# Side-chain chemistry of a minibinder against a Duncaniella iron-containing alcohol dehydrogenase

A binder at this site must cover a broad, largely hydrophobic helical surface while accommodating the asparagines, tyrosine and lysine along its edge. Burying nonpolar side chains is generally favourable, but burying a polar group without a partner is costly. The target is an iron-containing alcohol dehydrogenase from Duncaniella, possibly one domain of it, and the binder is a three-helix protein of 63 residues. Nothing here has been measured: all structures and effects on binding are computed.

Target sequence: MLSYTPHGLSNAILLPSVMKFNRSANLRKYAEVTIACGAPVGKDDNETAQNGVDFICELSKTVGIPQKLSDLNIPQNAVDGMAKAAMEVQRLLKNNPREVTEQDARDIYNSLY

Starting binder: MSELERFIKALELLAKYVDDPVVAYLAKNAADFLKEILEGGGEEGFPRALKEAVSSAYEEDAQ

At the start, binder F7 in helix 1 lies against target L59, S60 and V63. Helix 2 runs along target residues from G8 to M19, and the loop preceding it faces target N22, N26 and Y30. Each variant is built on and compared with the template, the best design so far. Substitutions always refer to the binder.

## V22D/L34D/L50F

This combination is expected to reduce affinity sharply. In the template, helix 2 residue V22 rests on target V18 and L92, L34 grazes target I65, and helix 3 residue L50 meets target G64 and I65. The variant cannot be placed reliably, so its contacts are unknown. Two new carboxylates near hydrophobic surface are a plausible cause, though the phenylalanine may contribute.

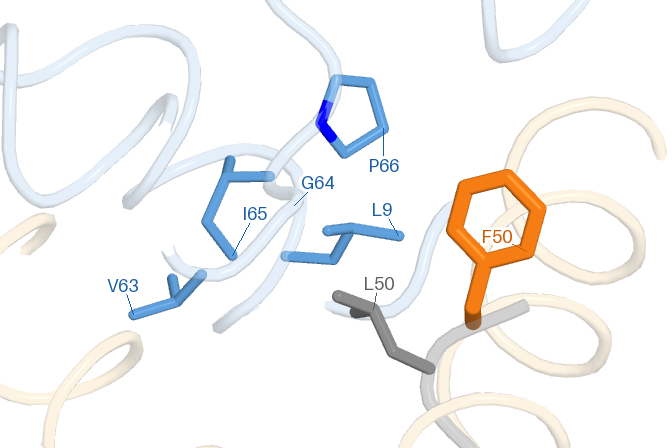
L50F, with the variant laid onto the earlier pose, near target L9, V63, G64, I65 and P66 (old side chain gray, new orange, target residues blue). Dashes in these pictures mark polar contacts in a single prediction; the discussion ignores those that don't recur across predictions.

## D20E

D20E is expected to enhance affinity. The loop aspartate hydrogen-bonds to target N22 and Y30 and lies against P97. Glutamate keeps these contacts, adds a hydrogen bond to target N26 and packs against Y30. Its extra methylene probably lets the carboxylate reach all three donors. This variant becomes the template.

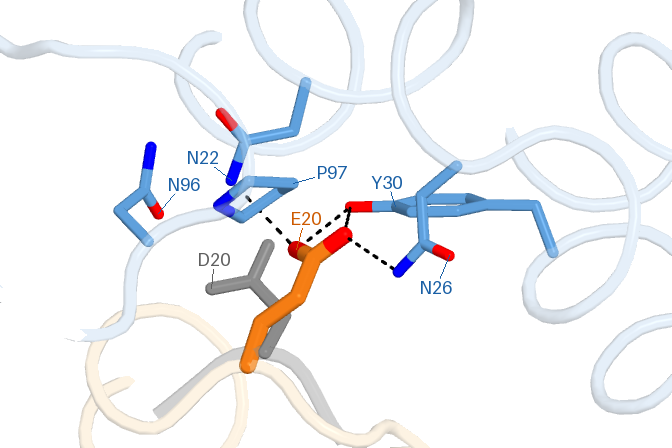
D20E among target N22, N26, Y30, N96 and P97.

## D19T/E20S/Y58L

These substitutions are expected to hurt. In the first loop, T19 still touches target K29 but loses the hydrogen bond to N26. S20 bonds to target N22 and E99, giving up N26 and Y30. Near the C-terminus, L58 trades target I74 and P75 for L72. The thinner polar network may explain the decline, although no substitution is isolated.

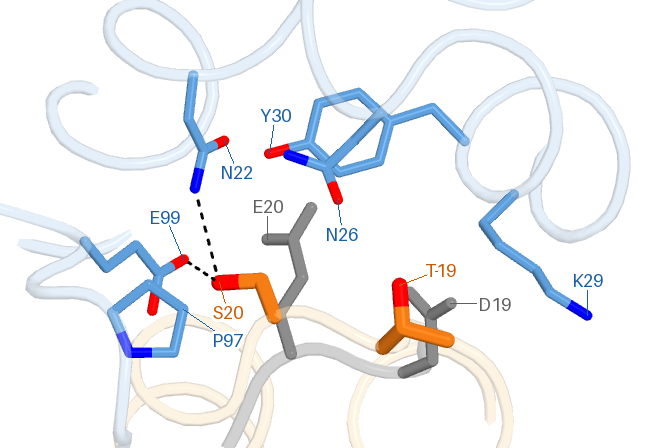
E20S and D19T with target N22, N26, K29, Y30, P97 and E99.

## V22Y/N29Y/L50V

Affinity is expected to fall with V22Y/N29Y/L50V. Binder Y22 gains a hydrogen bond to target Y4 and exchanges L93 for V18. Farther along helix 2, Y29 only brushes target N11, against which the asparagine packs, and V50 shifts from target G64 and I65 to P66. The new bond apparently cannot offset the altered packing.

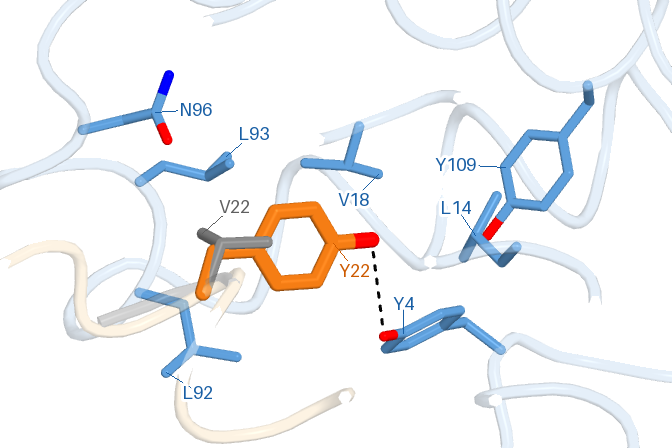
V22Y with target Y4, V18, L92 and L93.

## A57P

No appreciable change in affinity is expected from A57P. The alanine, in the C-terminal loop, touches target L72, whereas proline finds no stable partner. That contact seems dispensable, and the template keeps alanine.

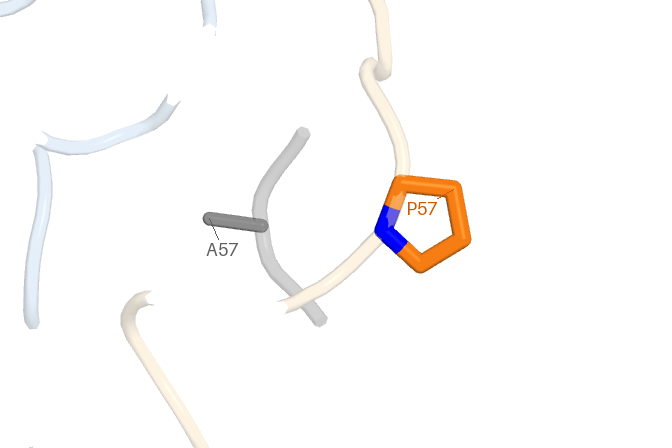
A57P, with the old binder laid onto the new pose and no target residue close enough to draw.

## A10L/F33I/E60V

The three together are expected to reduce affinity. In helix 1, L10 packs against target C37, F55 and I56, which alanine scarcely reaches, but binder L14 loses target L15 and binder Y17 loses target A36. I33 retains target G8 without L9, and V60 gives up the glutamate's contacts with target S3 and P6. Added bulk at position 10 may disturb the seating of helix 1.

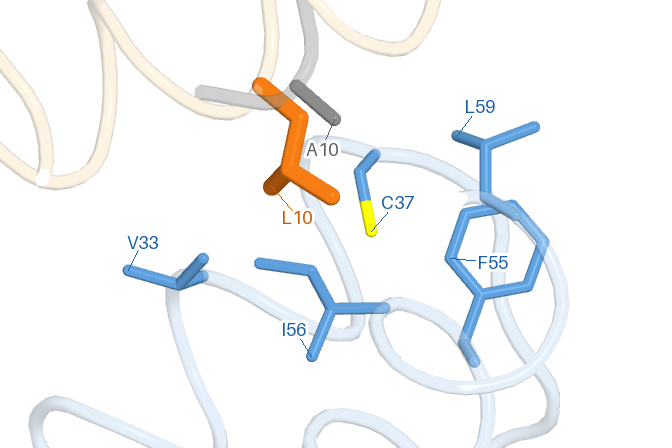
A10L facing target V33, C37, F55, I56 and L59.

## L13E/E20I/V22I

A large loss of affinity is expected here. In helix 1, E13 loosens the leucine's contact with target C37. I20 still lies against target N22, Y30 and P97 but forms no hydrogen bonds, while I22 swaps target L93 for V18. Leaving the target's polar groups without their carboxylate partner is a likely cost, perhaps compounded by the new charge at position 13.

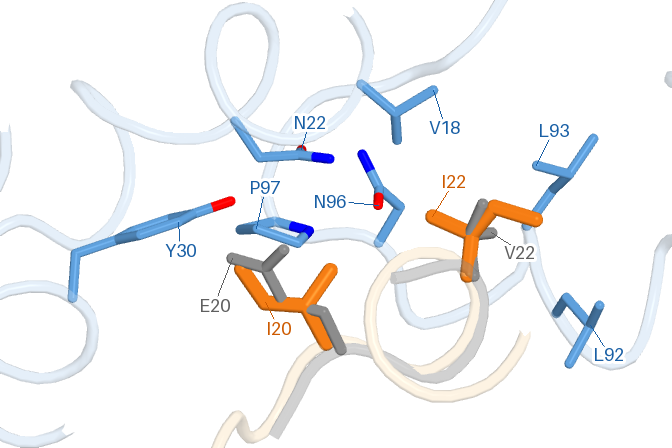
E20I and V22I with target V18, N22, Y30, L92, L93 and P97.

## F33M/F46M/E60Q

This variant is expected neither to help nor to hurt. M33 covers target G8 and L9 as phenylalanine does, M46 in helix 3 moves closer to target V63, and Q60 lets go of target S3 and P6. A flexible hydrophobic chain thus seems adequate at position 33. The template is unchanged.

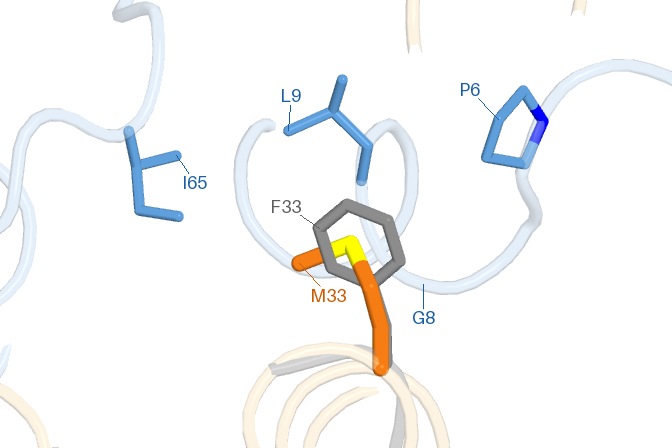
F33M beside target P6, G8, L9 and I65.

## D19N/E20N/A53V

D19N/E20N/A53V is expected to hurt considerably. Binder N19 loses the hydrogen bond to target N26, and N20 bonds only to target N22. In helix 3, V53 remains as marginal to target L9 as alanine. Binder P21 and V22 also leave target L92. Neutral amides appear to be poor replacements for the loop's carboxylates.

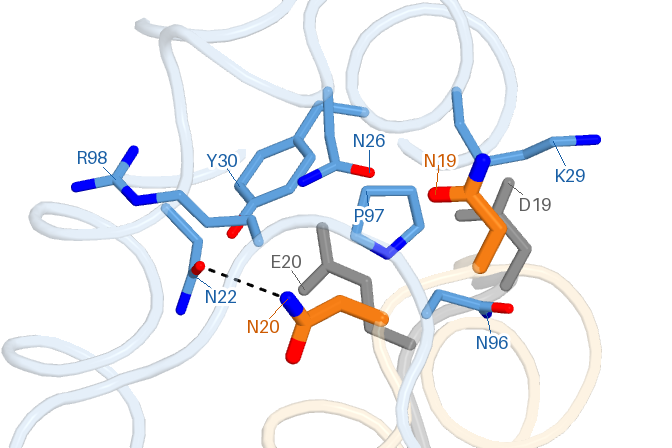
E20N and D19N near target N22, N26, K29, Y30 and P97.

## L14I/E52D/E60Y

Affinity is expected to stay about level. In helix 1, I14 keeps target M19 and exchanges L15 and V33 for I56. Position 52 has no lasting target contact with either acid, and Y60 loses target S3 and P6. The hydrophobic surface around binder position 14 seems to accept either isomer. None of these substitutions is retained.

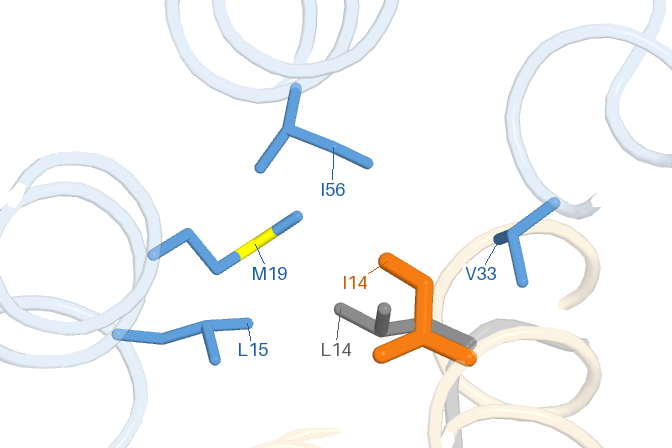
L14I among target L15, M19, V33 and I56.

## F7Y/K9R/F33W

This set is expected to enhance affinity. Y7 preserves the phenylalanine's contacts with target L59, S60 and V63 and adds I65. W33 also reaches target I65 while still covering G8 and L9. Position 9, in helix 1, engages the target as neither lysine nor arginine. The larger aromatics converging on I65 offer a plausible explanation, but individual contributions cannot be separated. All three substitutions join E20 in the new template.

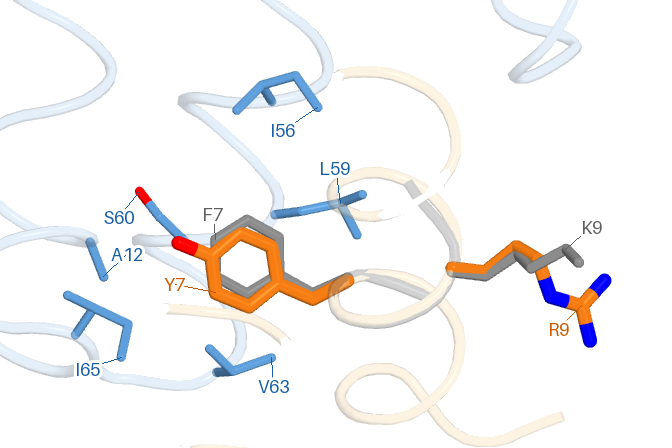
F7Y and K9R with target I56, L59, S60, V63 and I65.

## E20L

On its own, E20L is expected to reduce affinity greatly. Leucine still packs against target N22, N26 and Y30, but all three hydrogen bonds vanish, along with the contact to P97. Nearby, binder V18 loses its backbone bond to target N26, and binder P21 and V22 leave target L92. This single substitution is strong evidence that filling the space cannot replace polar pairing.

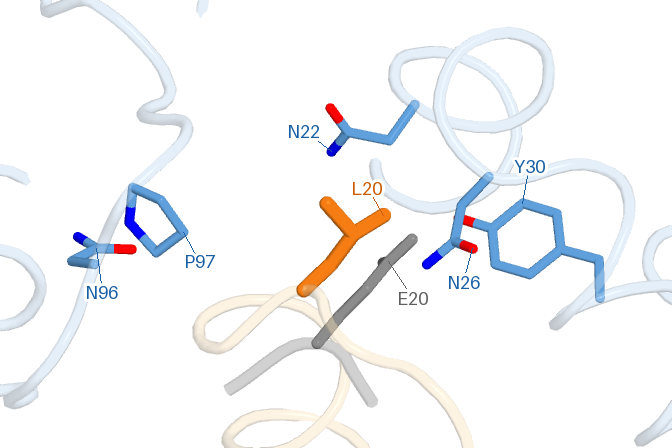
E20L against target N22, N26, Y30, N96 and P97.

## L13I

L13I is expected to leave affinity essentially unchanged. Both isomers lie against target A36 and C37, suggesting that this patch is indifferent to where the chain branches. Leucine stays in the template.

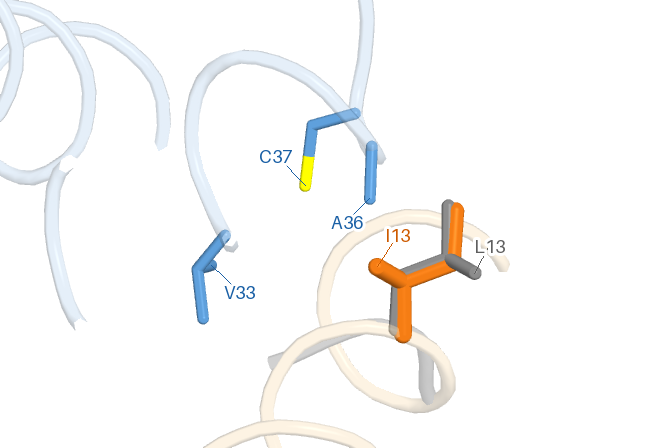
L13I next to target V33, A36 and C37.

## A10F/W33V/Y58M

Lower affinity is expected from this combination. F10 spreads across target V33, C37, G52, F55 and I56, yet binder L14 and Y17 again lose target L15 and A36, respectively. V33 in the binder falls short of target I65. M58 gains target L72 and a backbone hydrogen bond to N73 but abandons L2, I74 and P75. Either crowding at position 10 or the removal of two aromatics could be responsible.

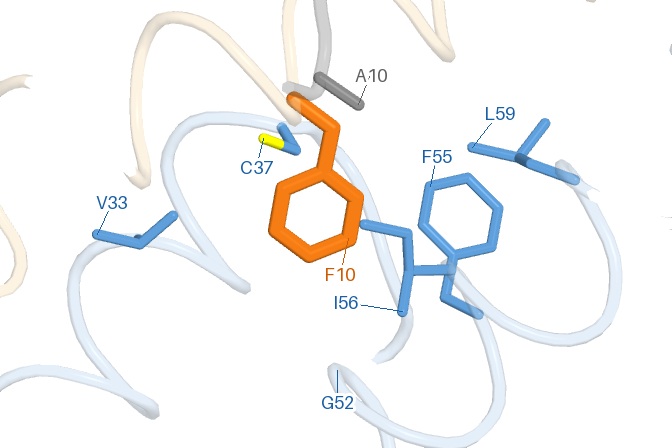
A10F against target V33, C37, G52, F55, I56 and L59.

## N29S

The expected effect of N29S is negligible. Serine keeps the asparagine's contact with target N11 and adds a hydrogen bond to it. That bond may merely replace one to water, and the substitution is not carried forward.

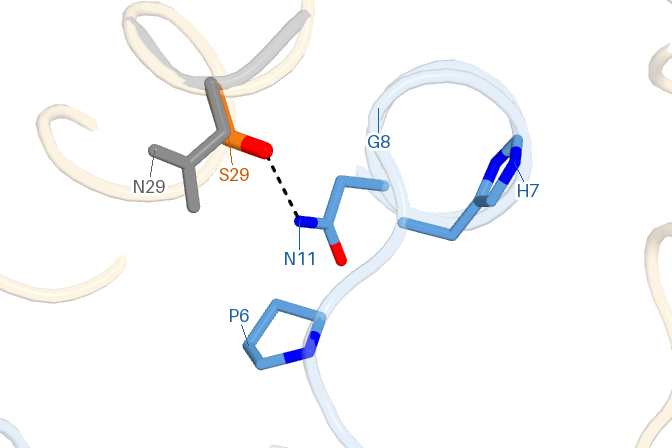
N29S near target P6, H7, G8 and N11.

## L14M/E20L/A53G

These substitutions are expected to hurt severely. M14 holds target M19 and V33 but loses L15, and G53, like alanine, is only marginally near target L9. L20 again forms no hydrogen bonds to target N22, N26 or Y30. Since E20L alone gives a large predicted loss, it probably accounts for much of this one.

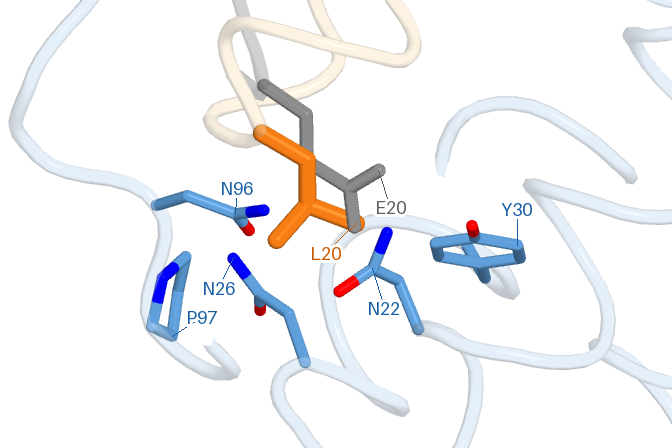
E20L with target N22, N26, Y30, N96 and P97.

## A10M/N29K/A53T

A10M/N29K/A53T is expected to reduce affinity. M10 reaches target C37, G52, F55 and I56, K29 in the binder stays against target N11, and T53 settles on target H7 and L9. Despite these contacts, binder L14 loses target L15 and binder Y17 loses target A36. The same losses accompany leucine and phenylalanine at position 10, suggesting that bulk there displaces helix 1.

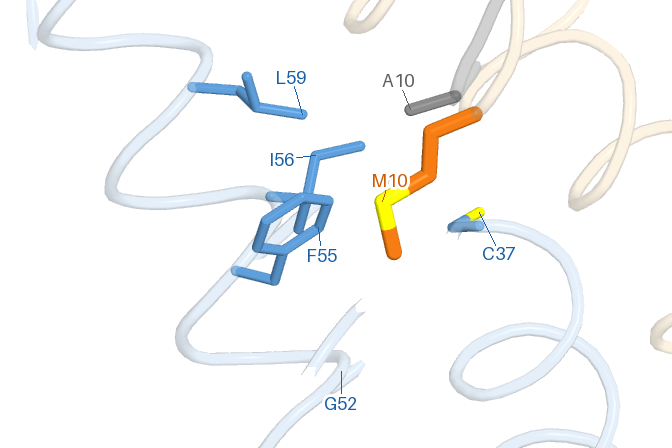
A10M facing target C37, G52, F55, I56 and L59.

## What the target asks of a binder

The best design carries F7Y/K9R/D20E/F33W. Its interface is modelled with confidence, and its affinity is expected to be much higher than that of the starting binder.

Final binder: MSELERYIRALELLAKYVDEPVVAYLAKNAADWLKEILEGGGEEGFPRALKEAVSSAYEEDAQ

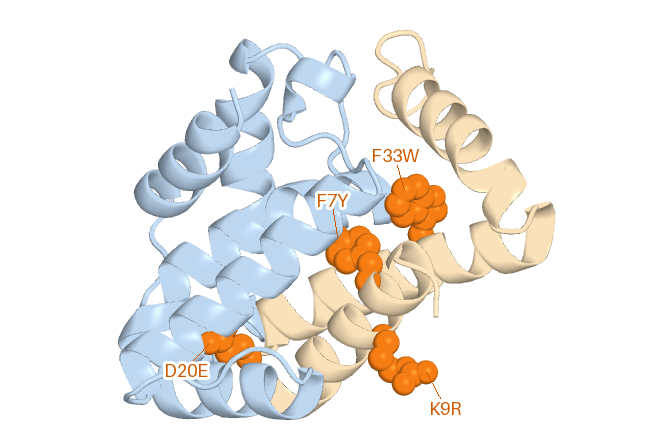
The final complex, with the target pale blue, the binder pale orange and side chains that differ from the start as orange spheres.

The predictions most clearly favor glutamate at binder position 20, where it bridges target N22, N26 and Y30. Aspartate does less well, and every variant with an uncharged residue there is expected to lose affinity. They also favor tyrosine at 7 and tryptophan at 33, both reaching target I65, although these are tested only together and alongside R9.

The remaining interface is mainly hydrophobic. Binder positions 13 and 14 accept leucine or isoleucine, while V22 on target L92 and L93, L50 on target G64, and Y58 on target N73 to P75 are never improved upon. Binder V23, L26 and A30 line the target helix from N11 to M19 but are not varied. Positions 29, 57 and 60 each tolerate some change.

With weaker support, because the substitutions come in groups, the predictions argue against large residues at position 10, β-branched residues at 33 and acids facing hydrophobic patches. Overall, they favor a helical face with well-fitted aliphatic and aromatic side chains, anchored at its polar edge by one carboxylate of sufficient reach.